# An antibody Fv against a FeS cluster biogenesis domain

The starting design was a 226-residue antibody Fv, with its heavy (HC) and light (LC) variable domains set across a helix and neighbouring strands of a FeS cluster biogenesis domain-containing protein from Eubacterium ventriosum. Every structure and binding outcome here was computed, not measured.

Target: MNIVEAKKLLDDAVKNERVVIFRLRNSSGKNLDVSFNGKITQVQVSENNITIYTTNEDDLVSFDYDYINGTNGKDYSKINFNTNDICLTVNIKH

Starting design: VH: DVQLQQSGAELVRPGASVKLSCKASGYIFKYDQMHWVKQTPVHGLEWIGAIFPYNGDTAYSQKFKGKATKTADKSSSTAYMELRSLTSEDSAVYYCTIMAPGYSGLEYWGQGTLVTVSS VL: DIVMTQSPKSMSMSVGERVTLSCKASENIGDYVSWYQQKPEQSPKLLIYGASTRHTGVPDRFTGSGSATDFTLTLSSVQAEDLADYYCGQFFKIPGTFGAGTKLELK

Predicted complex (target, then binder):
Amino acid sequence: MNIVEAKKLLDDAVKNERVVIFRLRNSSGKNLDVSFNGKITQVQVSENNITIYTTNEDDLVSFDYDYINGTNGKDYSKINFNTNDICLTVNIKH
Amino acid sequence: DVQLQQSGAELVRPGASVKLSCKASGYIFKYDQMHWVKQTPVHGLEWIGAIFPYNGDTAYSQKFKGKATKTADKSSSTAYMELRSLTSEDSAVYYCTIMAPGYSGLEYWGQGTLVTVSS
Amino acid sequence: DIVMTQSPKSMSMSVGERVTLSCKASENIGDYVSWYQQKPEQSPKLLIYGASTRHTGVPDRFTGSGSATDFTLTLSSVQAEDLADYYCGQFFKIPGTFGAGTKLELK
Repeated sequence: MNIVEAKKLLDDAVKNERVVIFRLRNSSGKNLDVSFNGKITQVQVSENNITIYTTNEDDLVSFDYDYINGTNGKDYSKINFNTNDICLTVNIKH
Repeated sequence: DVQLQQSGAELVRPGASVKLSCKASGYIFKYDQMHWVKQTPVHGLEWIGAIFPYNGDTAYSQKFKGKATKTADKSSSTAYMELRSLTSEDSAVYYCTIMAPGYSGLEYWGQGTLVTVSS
Repeated sequence: DIVMTQSPKSMSMSVGERVTLSCKASENIGDYVSWYQQKPEQSPKLLIYGASTRHTGVPDRFTGSGSATDFTLTLSSVQAEDLADYYCGQFFKIPGTFGAGTKLELK
């Protein structure tokens, strides 16, 4: 999965008003493991950054990543935005 | 139907500022994006930036950071763009336009505002 | 910045001809291309978005195609009212960018 495919999945979730689940964790999952959900309203791509806005007025997730992987499944899609130390996962329920 | 009504033509001197307006009427989705585009014969269409009227967040082309400032007034459904420190390079037609959330096209366009900077 | 390169710069044609306009992106943008028509002294109008989806009210003689970096706009049978400038643009990555345009003229 590359950034083009990731943006497409996220923009489709915006268009279809889907709720997504964010998970932010470090490599071990022991020092940092935060999860929350929300309906996303905008997706901005820039050089090595993804910024995702939610329905709460001032809420956003902005993440600088090194590489992307993930899966596009029937029941849900998973997008991992990775660094060496930290991963942002976005789960999209279909 | 969405209609975008832009302010009238401006004739200004170098070094001045101008504030352009774009009033939206008709049905606008809560999370629509307001975009600004510059057009000149030399450079064609150039994207200036966008504003989210709902929360006031903005994005700018690096070329226009410091030149352009975008604001919005939810109560009047009006977006504004101020251009500062005007030069002859700022002489152009300026459009406001709307992109729907999750889409990739500029769907509705204002009629354009001609700005002429005369020395 | 993503550079959008349009060709040809201008094209002369007769009514009824098939016309193909080219737009190339400097990097992979998937299907994140949109096409605009601008008639003299008018605002641009959206024709195609998502590379191939016609905007409401756009005649079916306009067809968009392509993906990744190479995109085309085809007019299957050009009409007199199709005399205009045509632009491609991308809003995949900030900053959004446009091609320089193609001018469509009558012979």

Numbering runs sequentially along each chain, and residues without an HC or LC label belong to the target.

On the helix, LC Tyr32 hydrogen-bonded to Asp11 and the backbone of Lys7 and Lys8, LC Asp31 formed a salt bridge with Lys8, LC Phe92 covered Ile3, Val4 and Lys7, and HC Tyr103 rested against Lys15. LC Lys93 and LC Ile94 followed the strand from Gln44 to Ser46. The HC loops covered Thr41, Gln42, Tyr53, Thr55 and Glu57, the last also pairing with framework residue HC Lys74.

## The heavy-chain loops and CDR-L1

The first variant combined HC p.Gln33Glu with HC p.Tyr54Phe and was predicted to bind far more weakly than the starting design. HC Gln33 had lain against Gln42 and HC Tyr54 against Glu57, but the variant could not be placed reliably. A new negative charge at the interface may have been costly, though the pairing left the cause open.

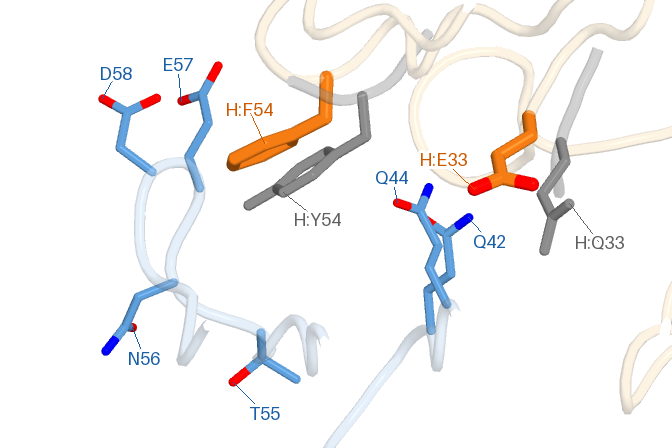
HC p.Gln33Glu and p.Tyr54Phe overlaid on the earlier pose near target Gln42 and Glu57, with old side chains gray, new ones orange and target residues blue. Each close-up shows one of several predicted models, with close polar atoms joined by dashes; only those that persist from model to model count as bonds in the text.

After HC p.Tyr31Arg and HC p.Tyr103Arg, the modelled interface was plausibly less stable. HC Arg31 kept the tyrosine's contact with Thr41 but lost Thr55, while HC Arg103 no longer held Lys15. An aromatic ring can lie along a lysine's hydrocarbon stem, whereas arginine brings a like charge, which may explain that loss.

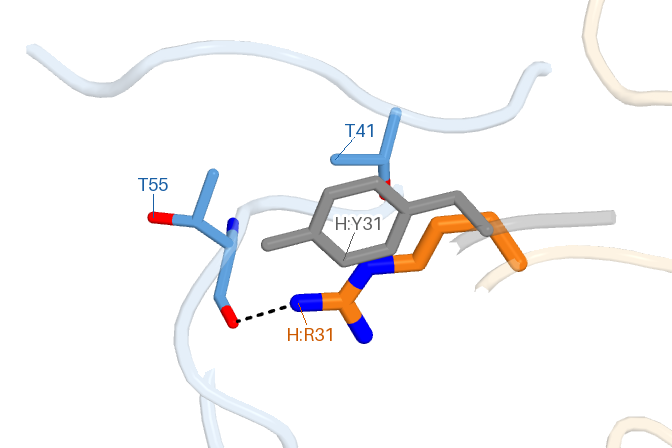
HC p.Tyr31Arg beside target Thr41 and Thr55.

Applied together, HC p.Tyr31Glu and LC p.Ile29Pro were predicted to be highly detrimental to binding, and no dependable pose emerged. Glutamate removed the ring that had covered Thr41 and Thr55. LC Ile29 had only grazed Val4, but proline there could have distorted CDR-L1.

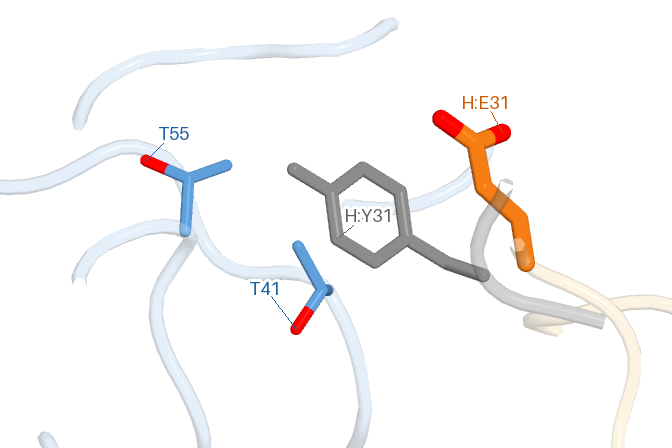
HC p.Tyr31Glu with target Thr41 and Thr55.

The variant carrying HC p.Gly102Tyr and LC p.Tyr32Val was computed to bind much more weakly than the current lead, still the starting design. Its placement was uncertain. Valine could not supply the hydrogen bonds LC Tyr32 had made to the helix, and a ring may not have fitted where HC Gly102 skimmed Asp11, Val14 and Lys15.

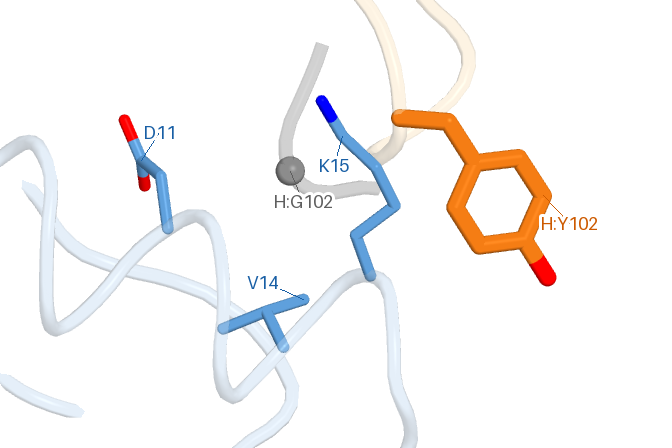
HC p.Gly102Tyr superimposed on the earlier pose, near target Asp11, Val14 and Lys15.

With HC p.Pro101Thr and LC p.Ile29Leu, the predicted interface was far less stable, again without a trustworthy pose. HC Pro101 had only brushed Val14, Lys15 and Thr41, and LC Ile29 had been just as peripheral. Such faint contacts did not explain the drop; either residue may have been supporting its loop's shape.

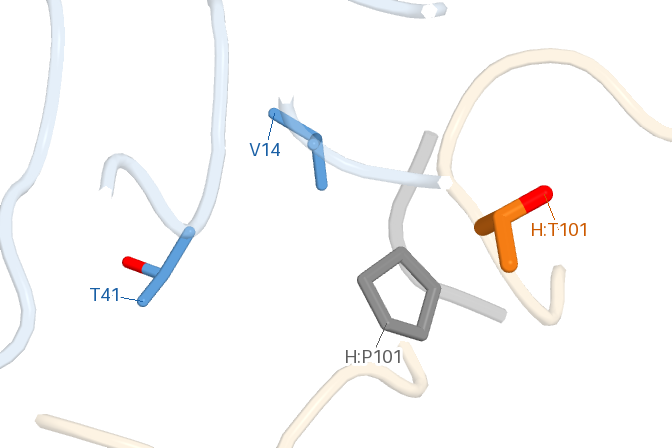
HC p.Pro101Thr next to target Val14 and Thr41.

## The strands and the helix face

HC p.Gly105Asn with LC p.Ile94Tyr was predicted to benefit binding, and this variant became the current lead. LC Tyr94 kept the isoleucine's contact with Gln44 and its backbone-to-backbone hydrogen bond with Val45. HC position 105 had no consistent target partner before or after, but neighbouring HC Ser104 gained a hydrogen bond to Lys7, while LC Tyr32 lost its packing against Asp11. A broader side chain over the strand or a shift in CDR-H3 could each have helped.

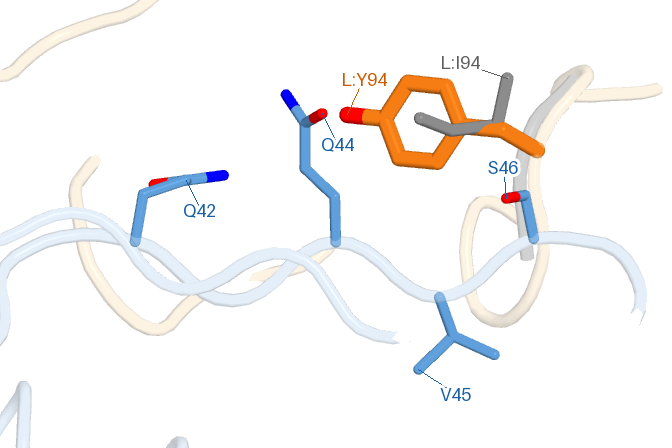
LC p.Ile94Tyr along target Gln44, Val45 and Ser46.

The single substitution HC p.Asp57His gave a binder expected to bind more strongly than the current lead, which it replaced. Aspartate had simply rested against Tyr53; histidine kept that contact and added a hydrogen bond. Its ring, both flat and polar, plausibly suited the target tyrosine. The gain came despite HC Lys74 losing its salt bridge to Glu57.

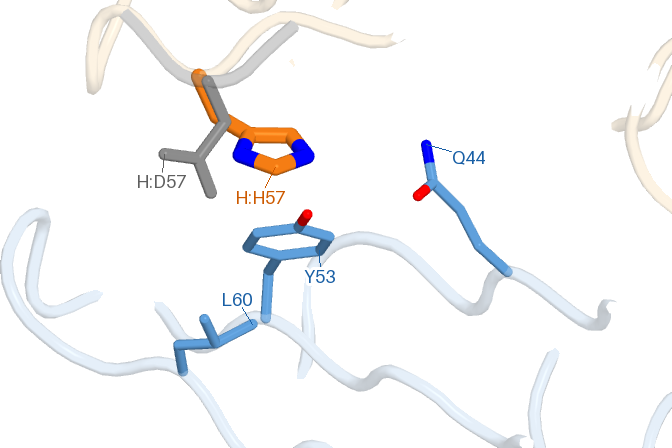
HC p.Asp57His among target Gln44, Tyr53 and Leu60.

The modelled interface after HC p.Pro101Leu and LC p.Tyr32Gln was much less stable. LC Gln32 hydrogen-bonded to Lys7 and Asp11, but gave up the ring's packing against Lys7 and the bond to the Lys8 backbone. HC Leu101 remained marginal, like the proline, and HC Tyr31 slipped off Thr55. Polar contacts alone may not have replaced the tyrosine, although the loss of proline could equally have been responsible.

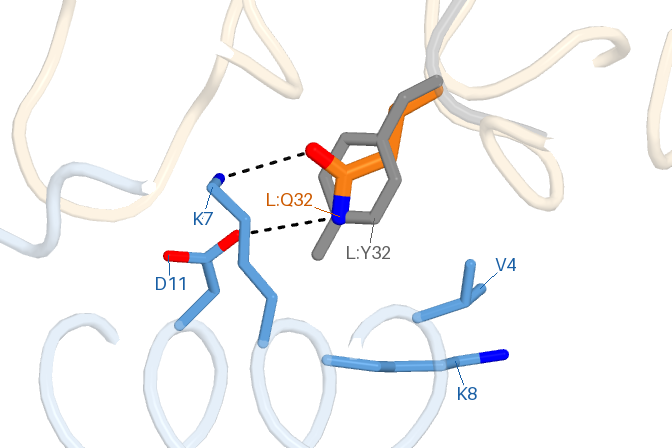
LC p.Tyr32Gln facing target Val4, Lys7, Lys8 and Asp11.

## CDR-H2 and its surroundings

HC p.Tyr54Phe together with HC p.Ala100Tyr was predicted to be neutral for binding, so neither was kept. In the current lead, HC Tyr54 hydrogen-bonded to the Thr55 backbone and lay against Thr55 and Glu57. Phenylalanine gave up the bond but extended its packing to Asn56. HC Tyr100 found no lasting partner, where alanine had grazed Gln42. This tolerance of phenylalanine suggested that HC Glu33 had been the larger problem in the first variant.

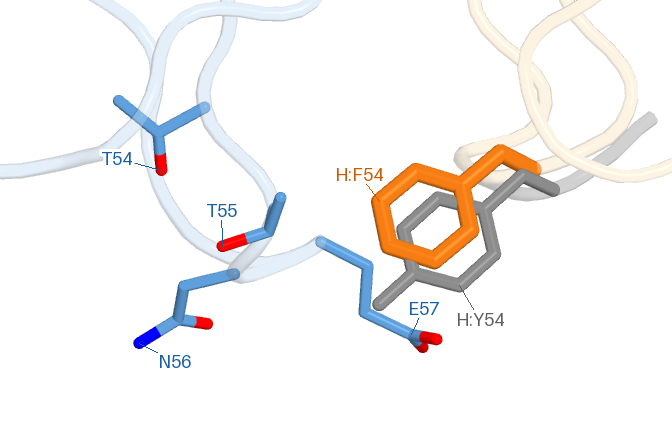
HC p.Tyr54Phe over target Thr55, Asn56 and Glu57.

The variant with HC p.Tyr54His and LC p.Lys93Arg was predicted to bind more weakly than the current lead. LC Arg93 preserved the lysine's contacts with Val45 and Ser46 and added a hydrogen bond to the Ser46 backbone, and the HC Lys74 salt bridge returned. HC His54, however, made only glancing contact with Thr41, Thr54 and Glu57. The smaller, more polar ring probably covered this loop less well.

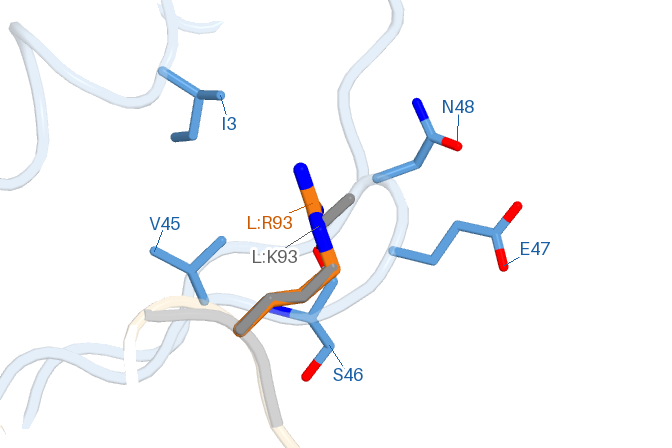
LC p.Lys93Arg near target Val45, Ser46 and Glu47.

Following HC p.Phe52Tyr and the reversion HC p.His57Asp, the computed interface was about as stable as before, and the current lead stayed. HC Tyr52 hydrogen-bonded to Thr41 and still lay against Gln42 and Tyr53, though no longer Gln44. HC Asn55 reached Tyr53, HC Lys74 regained Glu57, and HC Tyr31 traded its Thr55 contact for a backbone hydrogen bond with Gln42. A gain at HC position 52 may have offset the reversion. HC Asp57 also hydrogen-bonded to Tyr53 here, so that bond alone could not explain histidine's earlier advantage.

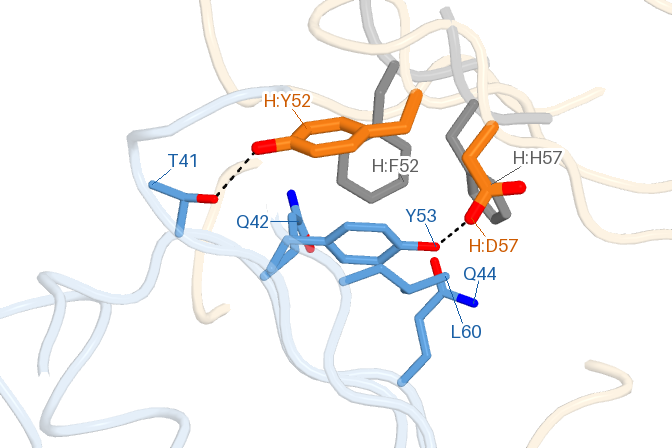
HC p.Phe52Tyr and p.His57Asp around target Thr41, Gln42 and Tyr53.

Pairing HC p.Phe52Tyr with HC p.Tyr54Phe was predicted to be beneficial, and both were carried forward in a new current lead. HC Tyr52 again exchanged its Gln44 contact for a hydrogen bond to Thr41, HC Phe54 dropped the backbone bond and spread across Thr55, Asn56 and Glu57, and HC Asn55 settled against Tyr53. In effect, a hydroxyl moved from one ring to the other, apparently to a more useful place. Neither substitution was tested alone.

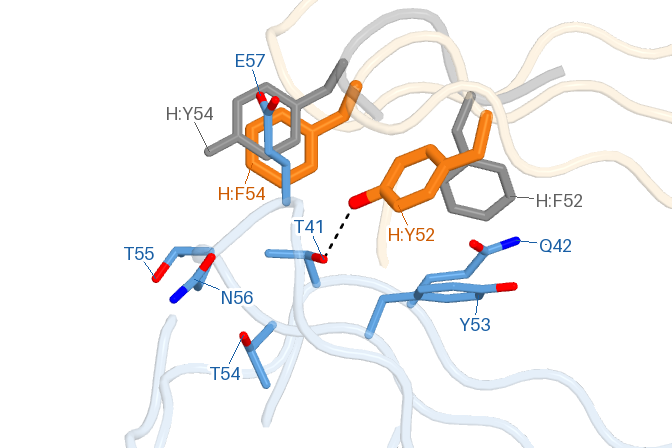
HC p.Phe52Tyr and p.Tyr54Phe beside target Thr41, Tyr53, Thr55 and Glu57.

## The loops flanking the target strands

With HC p.Tyr31Ser alone, the binder was expected to bind more weakly than the current lead. Tyrosine had spanned Thr41 and Thr55, whereas serine only just reached Thr41 and Gln42, and HC Asn55 lost Tyr53. This isolated substitution suggested that the ring's coverage mattered, consistent with the arginine and glutamate variants.

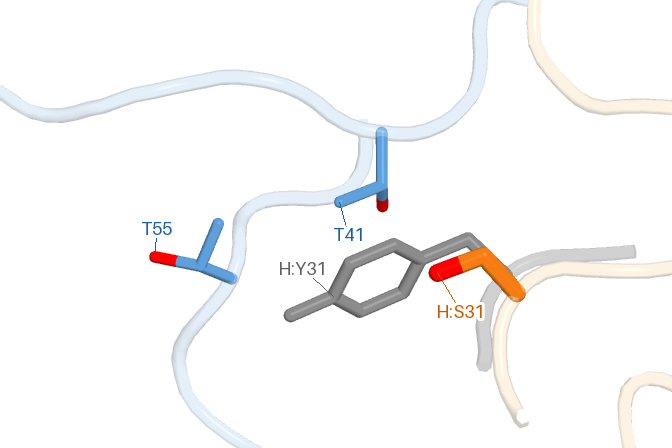
HC p.Tyr31Ser opposite target Thr41 and Thr55.

The interface after HC p.Ala59Val and LC p.Tyr94His was modelled as about equally stable, and neither was adopted. HC Val59, like alanine, stayed at the fringe of Gln44. LC His94 shifted its side-chain contact from Gln44 to Ser46 while keeping the backbone hydrogen bond with Val45. That bond had now survived isoleucine, tyrosine and histidine, as might be expected of a main-chain interaction.

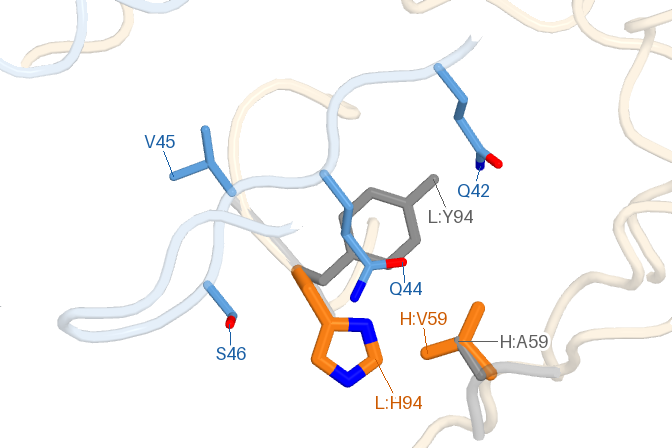
LC p.Tyr94His and HC p.Ala59Val near target Gln44, Val45 and Ser46.

HC p.Phe54Tyr with HC p.Gly102Pro was predicted to be strongly detrimental. HC Pro102 pressed against Asp11, Val14 and Lys15, which glycine had only skimmed, and HC Gln33, LC Tyr32 and LC Tyr94 gained contacts too. But CDR-H2 loosened: HC Tyr54 had no stable contact, HC Tyr52 lost Thr41 and Gln42, and HC Asn55 lost Tyr53. Since earlier leads had accommodated HC Tyr54, proline was the likelier cause, perhaps by shifting the whole pose.

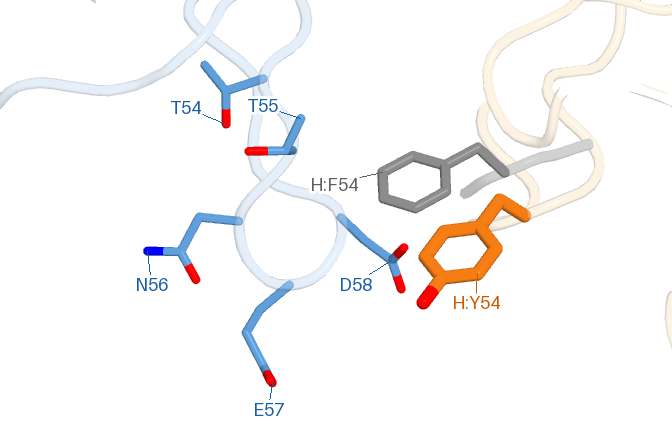
HC p.Phe54Tyr alongside target Thr55, Asn56 and Glu57.

The variant combining HC p.Tyr31Trp and HC p.Pro101Met was computed to bind far more weakly than the current lead. HC Trp31 retained Thr41 and Thr55, and HC Met101 made firmer contact with Val14 and Thr41 than proline had. Yet HC Phe54 lost Thr55 and Asn56, and HC Asn55 lost Tyr53. Extra bulk at either position may have pushed CDR-H2 away.

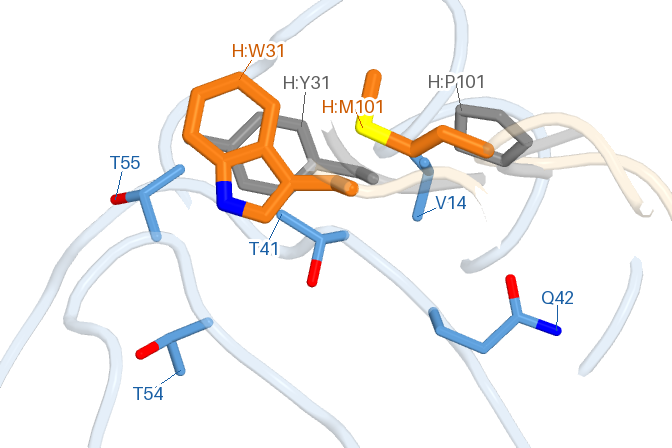
HC p.Tyr31Trp and p.Pro101Met near target Val14, Thr41 and Thr55.

## The resulting design

The best design overall carried HC p.Phe52Tyr, p.Tyr54Phe, p.Asp57His and p.Gly105Asn, plus LC p.Ile94Tyr. It was predicted to bind far better than the starting design, with a confidently modelled interface.

Its sequence: VH: DVQLQQSGAELVRPGASVKLSCKASGYIFKYDQMHWVKQTPVHGLEWIGAIYPFNGHTAYSQKFKGKATKTADKSSSTAYMELRSLTSEDSAVYYCTIMAPGYSNLEYWGQGTLVTVSS VL: DIVMTQSPKSMSMSVGERVTLSCKASENIGDYVSWYQQKPEQSPKLLIYGASTRHTGVPDRFTGSGSATDFTLTLSSVQAEDLADYYCGQFFKYPGTFGAGTKLELK

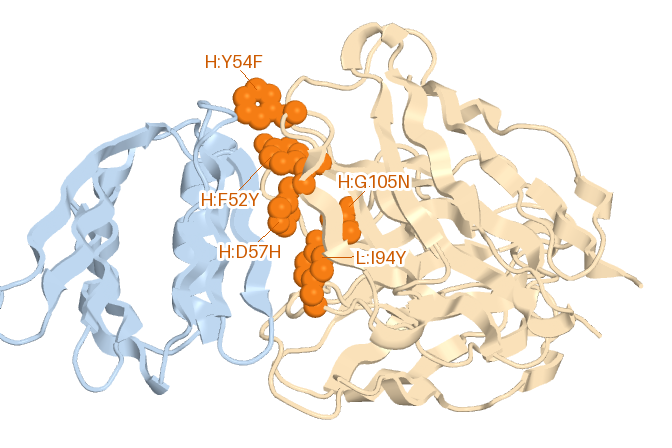
The whole final complex, with the target pale blue, the binder pale orange and side chains that differ from the start as orange spheres.

## What this target wants from a binder

The predictions favored aromatic coverage backed by well-placed hydrogen bonds. On the strands and adjoining loop, that meant HC Tyr31 across Thr41 and Thr55, HC Tyr52 bonding to Thr41, HC Phe54 over Thr55 to Glu57, HC His57 against Tyr53, and an uncharged HC Gln33 at Gln42. LC position 94 held Val45 through its backbone and appeared more flexible about its side chain.

On the helix, the favored design kept rings at LC Tyr32, LC Phe92 and HC Tyr103, with HC Ser104 bonding to Lys7. Its salt bridges joined LC Asp31 to Lys8, LC Lys93 to Glu47 and HC Lys74 to Glu57, although the last did not track predicted binding.

The predictions argued against shrinking HC Tyr31, adding charge at HC positions 31, 33 or 103, or removing the LC Tyr32 ring. Every variant altering HC Pro101, HC Gly102 or LC Ile29 also fared far worse, despite their faint target contacts. Apart from serine at HC position 31, these warnings came from paired substitutions, so individual blame remained uncertain. New contacts on the helix brought no predicted benefit when CDR-H2 lost its hold.